The starting design is a nanobody that lies against a largely helical face of a HEPN domain-containing protein from Longimicrobium sp.

Target: MAFDPERWLDVAEICCSTIPGVSREALLRTALNRAYYAALLALKQRIEAVQGVGAVPAWRTHDAIKQAIRMGGDSFEEIRKDLETLRKAREQADYVLSTEDLQRDSVHLSVTRSRRLIRNRIKALPEAEFRRLRVPRG

Starting nanobody: EVQLVESGGGLVQPGGSLRLSCAASGGTISRDVMGWFRQAPGKEREFVAAIDTRDGTTAYADSVKGRFTISADNSKNTAYLQMNSLKPEDTAVYYCAKWDTNARTDWGQGTLVTVSS

Here is the predicted structure of the unmutated complex.
């Protein structure tokens, strides 16, 4: 059985809790990272379910999916916008070392957006929409 | 420029109810995640509830599940927090937050809720 990328949101939710001996900020940054990658890999899963394992190149998964859904038309519009929003939050968590409260406070909101995106958009779109995507090869 | 104005706070006895409102201006809430946070004296601000305004997907802190309900009315550009079965430990300043499609968070000024006999 293949791993279900939505399970990364379970990890993200745990990271919203205090864990003794672990930096609270590192946990929150990890939650933002996992919120983005859960959605990205849910897209990969849907594409590969209809186009075959390996259709999304592992070494450029982010870039390949971004390019494919850019060409996906109106059906992918909200997916593109939500994925970009999650990507921006993840980039702040990964690369901005300042300890701004806004980043920390957004963690629960980011996870909420990712769960909706996966359940109500990525998993809800018909297979035909994923079958027609043109995934760049690398 | 988005502005968020909370209202509905006040003094209430344990077991009582309050409804908080968060009215937005200068931008729409219709594509956003709206949230409620609270800060009790001497404590850090903590998450209470969130709603994705597009389809009503919600999340709640464990301490408020079953007692609090977040909702949004996109036509009124307003989010709500219905608080039932209030306890003294719910006493806090409650803040509304808006997390937009650019991953920016906007905050309201806060409204005080006091639960006391």
């Amino acid at each position: 059985m293949a791993f279900d990328p939505e399970r990364w949101l379970d990890v993200a939710e745990i990271c919203c809790s205090t864990i003794p001996g672990v930096s609270r900020e590192a946990l929150l940054r990890t939650a933002l990272n996992r919120a983005y990658y859960a959605a990205l890999l849910a897209l990969k899963q849907r594409i590969e379910a209809v186009q075959g394992v390996g259709a999304v190149p592992a070494w450029r998964t982010h870039d390949a999916i971004k390019q494919a859904i850019r060409m996906g038309g109106d059906s992918f519009e909200e997916i593109r916008k939500d994925l970009e929003t999650l990507r921006k939050a993840r980039e702040q968590a990964d690369y901005v070392l300042s300890t701004e409260d806004l980043q920390r406070d957004s963690v629960h909101l980011s996870v909420t957006r990712s769960r909706r995106l996966i359940r109500n958009r990525i998993k809800a779109l018909p297979e035909a929409e994923f079958r027609r995507l043109r995934v760049p090869r690398g | 420029e988005v502005q968020l104005v909370e209202s509905g706070g006040g003094l209430v006895q344990p077991g009582g109810s309050l409804r908080l409102s968060c009215a937005a201006s200068g931008g729409t809430i219709s594509r956003d995640v709206m949230g409620w946070f609270r800060q009790a004296p001497g404590k850090e601000r903590e998450f209470v509830a969130a709603i994705d305004t597009r389809d009503g997907t919600t999340a709640y802190a464990d301490s408020v599940k079953g007692r609090f309900t977040i909702s949004a009315d996109n036509s009124k550009n307003t989010a709500y927090l219905q608080m039932n079965s209030l306890k003294p430990e719910d006493t806090a300043v409650y803040y509304c937050a808006k997390w937009d499609t650019n991953a920016r968070t906007d905050w309201g000024q806060g409204t005080l809720v006091t639960v006391s006999s």

Residues are numbered sequentially along each chain, not by an antibody scheme. All structures and binding effects here are predicted by computation rather than measured in a laboratory.

The nanobody's V33, F37, F47 and A50 cover the target helix running from D105 to R113, and its R45 pairs with target D105. In CDR2, D52 and D55 form salt bridges with target R116, while R54 pairs with target E78 and D82. From CDR3, W99 spreads across a patch around target L109.

The first variant changes R to E at position 31 and W to M at position 99, and is predicted to improve binding. Residue 31 only grazes target R113 in either form. Methionine gives up tryptophan's contacts with target T85, A89 and S106 but keeps L109, S110 and R113. New hydrogen bonds, from binder D100 to target R113 and binder T105 to target S106, may compensate. This variant becomes the current lead.

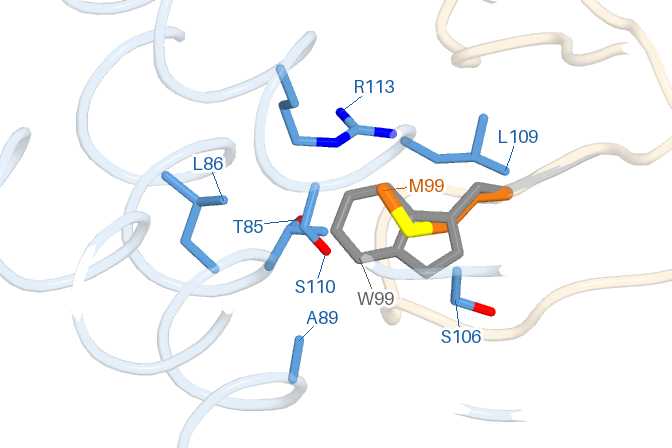
W to M at position 99, old side chain gray and new orange, with target residues including L109, S110 and R113 in blue. Only one of the repeated predictions is pictured each time, with dashes for its possible hydrogen bonds; some don't hold up in repeat predictions, and the text doesn't count them.

Changing M to L at position 99 is predicted to leave binding about the same. Leucine loses side-chain contact with target R113 but still covers L109 and S110, so either nonpolar residue seems adequate. The current lead keeps methionine.

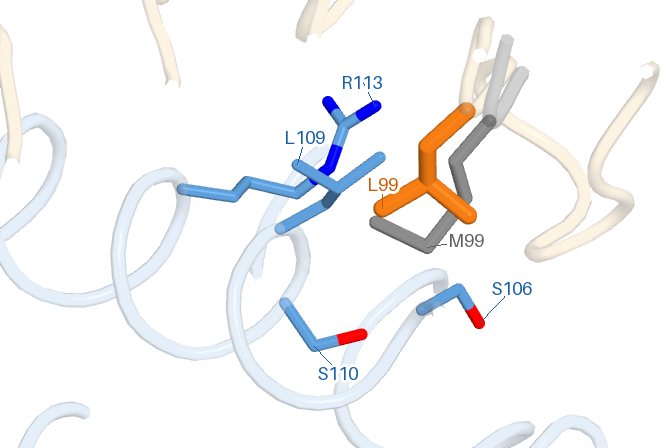
M to L at position 99, beside target L109, S110 and R113.

Four mutations together, D to E at position 52, R to Y at 54, D to Q at 55 and A to H at 103, are expected to reduce affinity sharply. No reliable bound structure emerges. Removing the charges that pair binder R54 with target D82 and binder D55 with target R116 is a plausible cause.

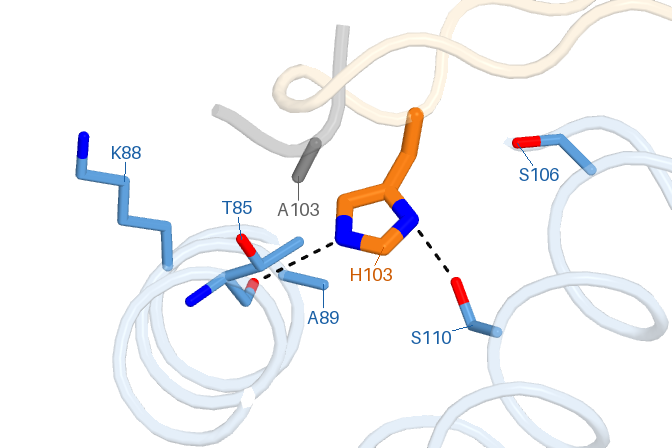
A to H at position 103, near target T85, K88 and A89.

Combining G to D at position 56, M to L at 99, A to G at 103 and T to L at 105 is predicted to stabilize the complex. Binder L105 trades a hydrogen bond to target S106 for packing against target D105 and S106. Binder G103 gives up contact with target A89, and residue 56 still has no steady partner. The added packing may help, though no mutation can be credited alone. All four are carried forward.

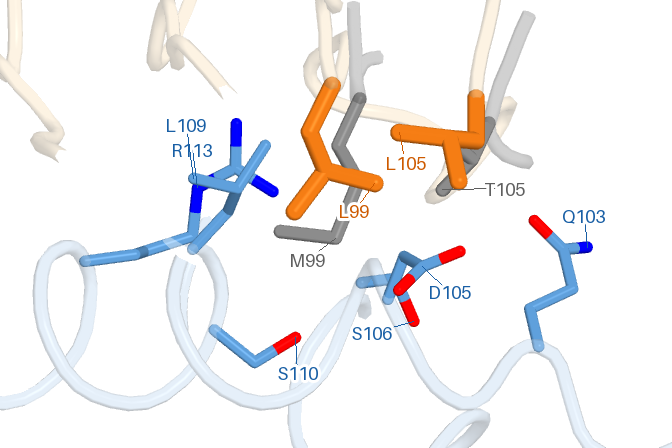
M to L at position 99 and T to L at 105, with target D105, S106, L109 and R113.

A variant with D to M at position 52, L to F at 99, T to Y at 101 and L to F at 105 is predicted to be very harmful. It cannot be placed on the target with confidence. Three new rings may crowd CDR3, and an acid beside target R116 is gone.

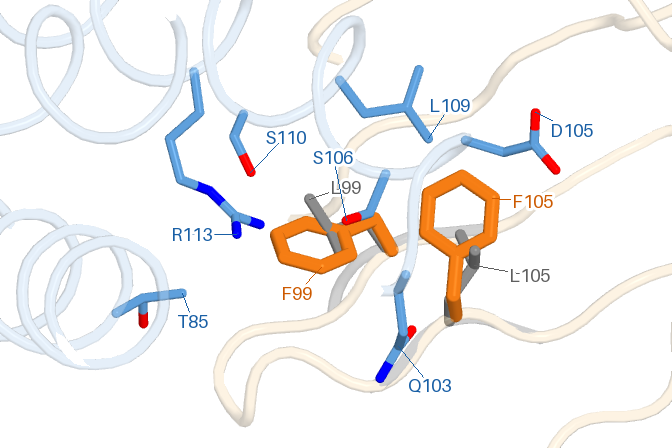
L to F at positions 99 and 105, overlaid on the earlier pose near target D105, S106 and L109.

On its own, R to K at position 54 is predicted to be harmless, with no clear gain. Lysine keeps the salt bridge to target D82 and avoids the like charge of target R113, but binder D55 loses its bridge to target R116. These effects may cancel, and the current lead retains arginine.

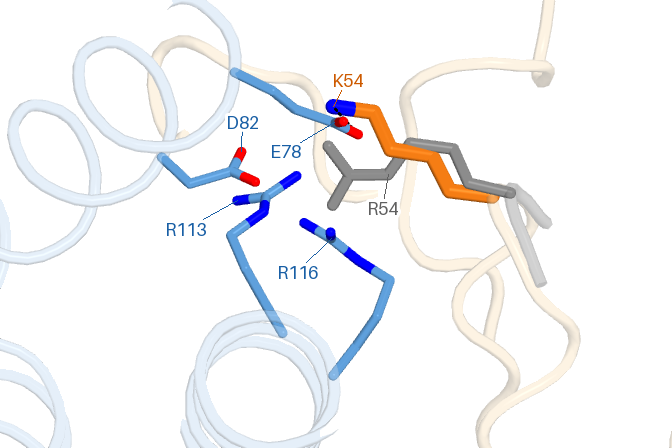
R to K at position 54, among target E78, D82, R113 and R116.

The mutation T to V at position 57 is expected to enhance affinity. Both side chains rest against target R116, but valine has a methyl in place of the hydroxyl, which may better suit the arginine's hydrocarbon stem. Binder D55 also gains a salt bridge to target R121. Valine joins the current lead.

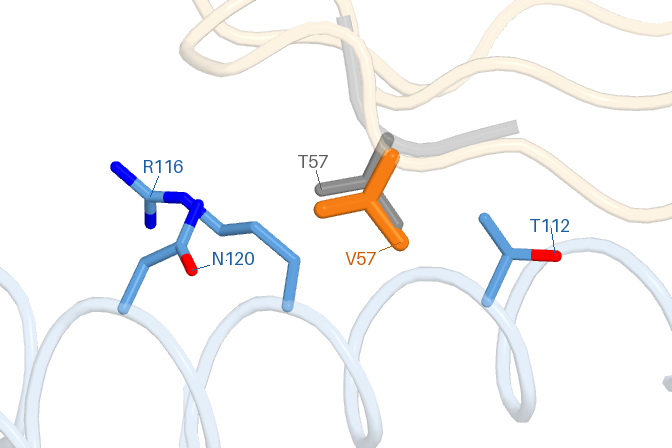
T to V at position 57, near target T112, R116 and N120.

Next, G to F at position 35, D to G at 52, R to G at 54 and L to F at 105 are predicted to impair binding severely. No dependable pose is found. The glycines remove two side chains that lie against target R116, along with the bridge to target D82, and may also loosen CDR2.

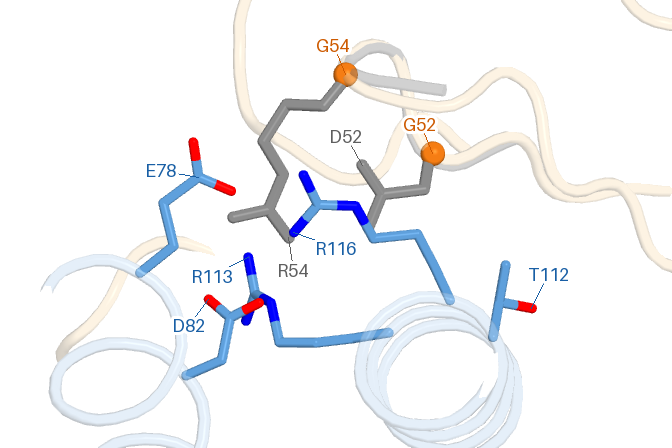
D to G at position 52 and R to G at 54, overlaid on the earlier pose by target D82, R113 and R116.

Pairing V to T at position 57 with L to R at 99 is predicted to destabilize the complex greatly. Threonine still touches target R116, but arginine loses leucine's packing on target L109 and R113 and brings a positive charge close to the latter. Repulsion probably adds to the cost of undoing the valine.

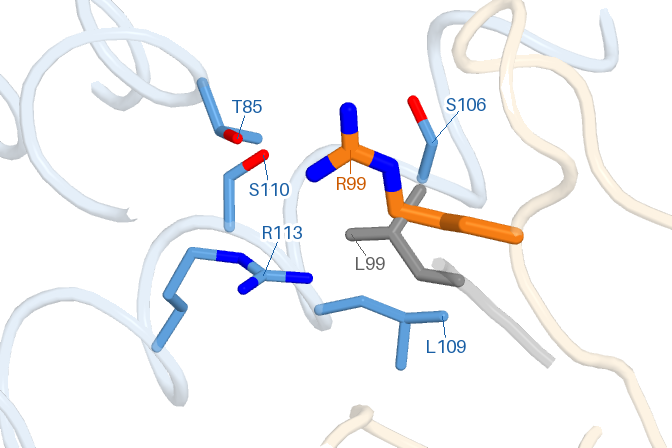
L to R at position 99, beside target L109, S110 and R113.

With D to L at position 55, L to M at 99 and D to E at 100, affinity is expected to fall steeply. Binder L55 keeps none of aspartate's links to target R116, N120 and R121, and residues 99 and 100 lose their backbone hydrogen bonds to target R113. Since methionine is tolerated at 99 in an earlier lead, the other two mutations are the likelier causes.

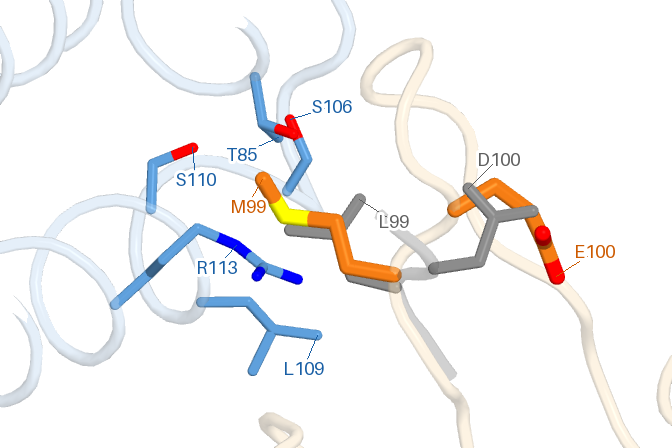
L to M at position 99 and D to E at 100, with target T85, L109 and R113.

Changing D to Y at position 52 and D to I at 55 is predicted to impair binding greatly. Both new residues find contacts, tyrosine with target D82 and R113, and isoleucine with target R116, N120 and R121. However, the salt bridges from position 55 vanish, suggesting that packing cannot replace charge pairing on this basic patch.

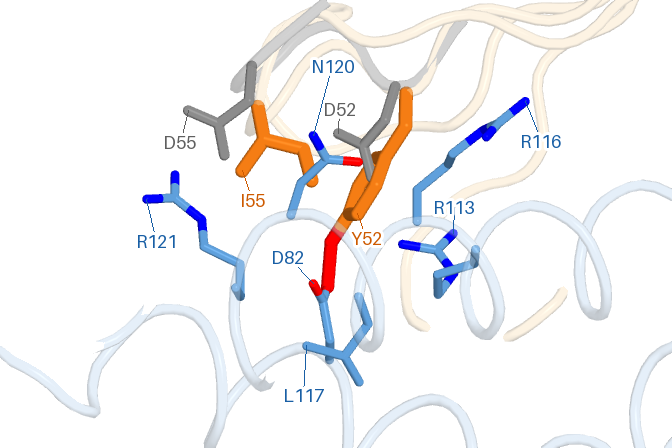
D to Y at position 52 and D to I at 55, with the old binder overlaid on the new pose near target D82, R116 and R121.

The set of E to A at position 31, R to N at 54, V to A at 57 and L to K at 105 is predicted to be highly destabilizing. Its placement is uncertain, but it removes the charge facing target D82 and trims the side chain against target R116 at position 57, either of which could contribute.

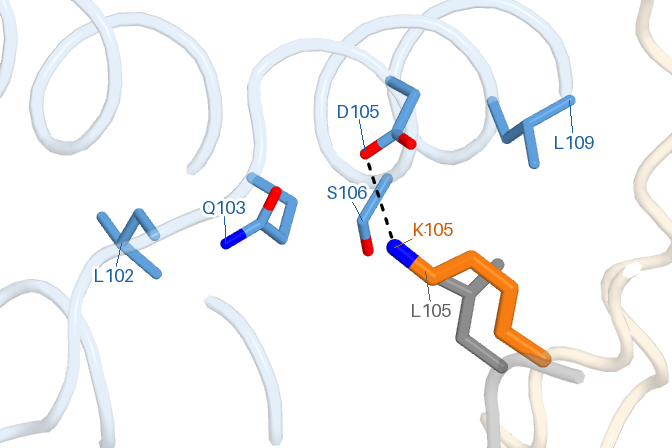
L to K at position 105, near target Q103, D105 and S106.

Made alone, L to R at position 99 is expected to reduce affinity drastically. Again the arginine sits near target R113 and no longer packs against target L109, and binder D100 and T101 lose their backbone hydrogen bonds. A new bridge from binder D32 to target R113 does not make up the difference. This mutation is thus damaging even with V57 in place.

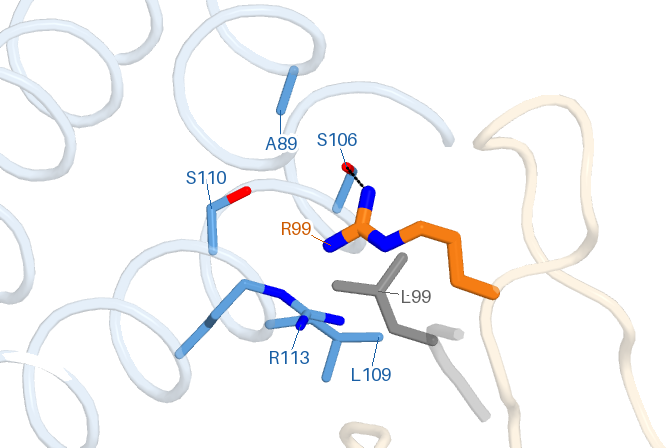
L to R at position 99, with target S106, L109 and R113.

Together, R to K at position 54, V to E at 57 and L to Y at 99 are predicted to be helpful. Glutamate adds packing on target R115 and a salt bridge to R119. Tyrosine keeps leucine's contacts, extends to target S106 and S110, and hydrogen bonds to the latter. Binder D52 also regains its bridge to target R116. Lysine is neutral when tried alone, so the gain plausibly comes from the other two. All three enter the current lead.

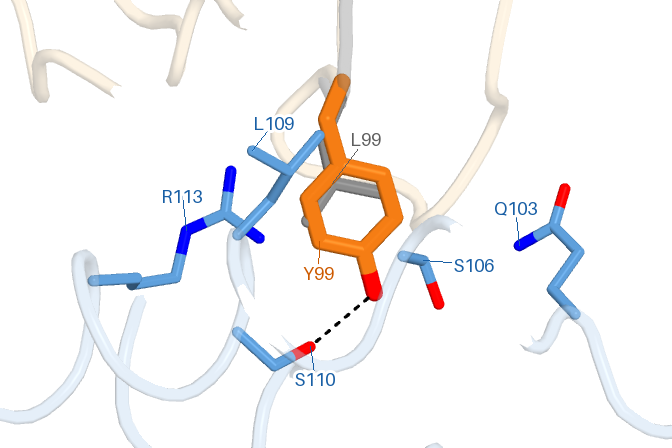
L to Y at position 99, among target S106, L109, S110 and R113.

A variant carrying T to A at position 58, A to P at 59, Y to F at 99 and D to Q at 100 is predicted to be very harmful. It yields no trustworthy pose. Phenylalanine lacks the hydroxyl that tyrosine can offer target S110, and proline may distort the backbone.

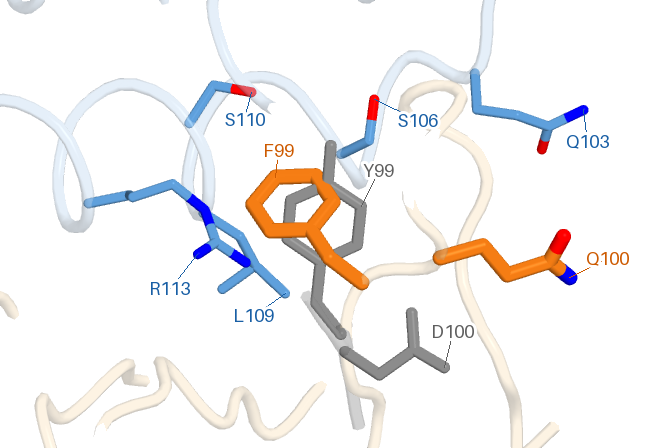
Y to F at position 99 and D to Q at 100, near target L109, S110 and R113.

By itself, A to P at position 59 is predicted to destabilize the complex severely, so it could account for the preceding result. Either residue only brushes the target, and local contacts do not explain the loss. Binder K54 loses its bridge to target D82, hinting that proline, with its rigid ring and no backbone NH, shifts CDR2.

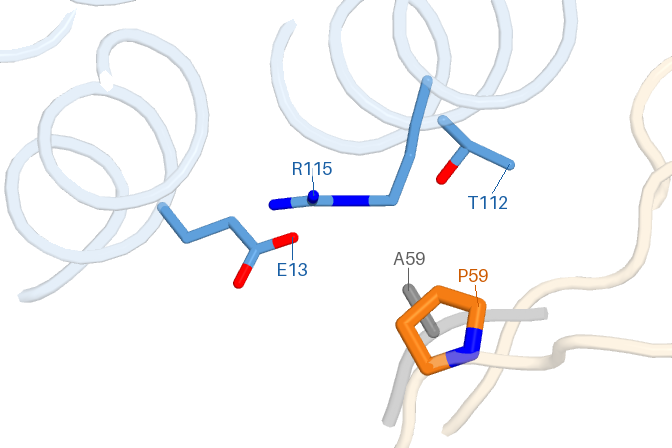
A to P at position 59, near target T112 and R115.

Combining D to E at position 55, D to P at 100 and L to N at 105 is expected to reduce affinity sharply. No convincing complex is obtained. The longer acid may fit poorly between target R116 and R121, while proline may disturb the backbone that bonds to target R113.

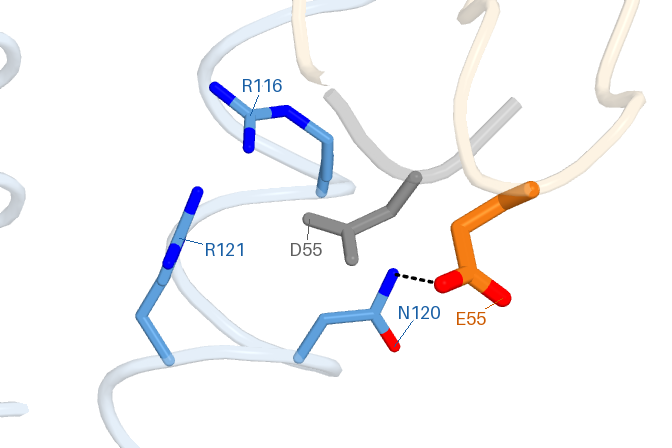
D to E at position 55, with target R116, N120 and R121.

The mutations E to Q at position 31, A to K at 59, D to N at 100 and L to G at 105 are predicted to impair binding greatly. The pose is again unresolved. Losing two acids and adding a lysine probably suits this arginine-rich surface poorly, and glycine cannot supply leucine's packing.

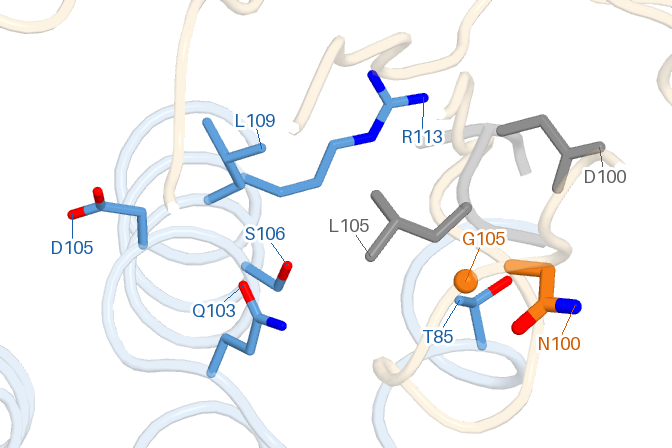
D to N at position 100 and L to G at 105, near target D105, S106 and R113.

The best design overall is the variant that introduces K54, E57 and Y99, while inheriting E31, D56, G103 and L105. It is predicted to bind far better than the starting design, with a confidently modelled interface.

Final nanobody: EVQLVESGGGLVQPGGSLRLSCAASGGTISEDVMGWFRQAPGKEREFVAAIDTKDDETAYADSVKGRFTISADNSKNTAYLQMNSLKPEDTAVYYCAKYDTNGRLDWGQGTLVTVSS

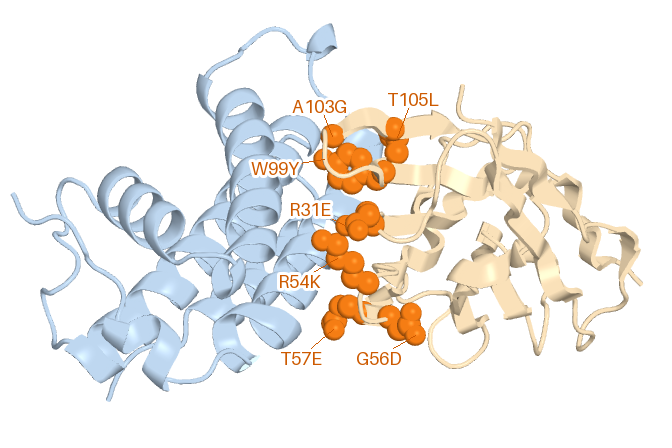
The whole final complex, with the target pale blue, the binder pale orange and side chains that differ from the start as orange spheres.

For this target, the predictions favor an acidic CDR2: aspartates at binder positions 52 and 55 and glutamate at 57, facing target R116, R119 and R121. Position 54 is the exception, where lysine or arginine pairs with target D82. Binder position 99 calls for an uncharged side chain that covers target L109. Methionine and leucine serve, and the best design uses tyrosine, which also hydrogen bonds to target S110.

Around these, the favored design keeps the packing of binder V33, F37, F47, A50 and W107 and the salt bridge from R45, adds leucine at 105, and holds the CDR3 backbone against target R113. The clearest things to avoid are arginine at 99, proline at 59 and exchanging the CDR2 aspartates for hydrophobic residues. Every variant that replaces binder D100 is also predicted to bind much worse, although always in the company of other mutations.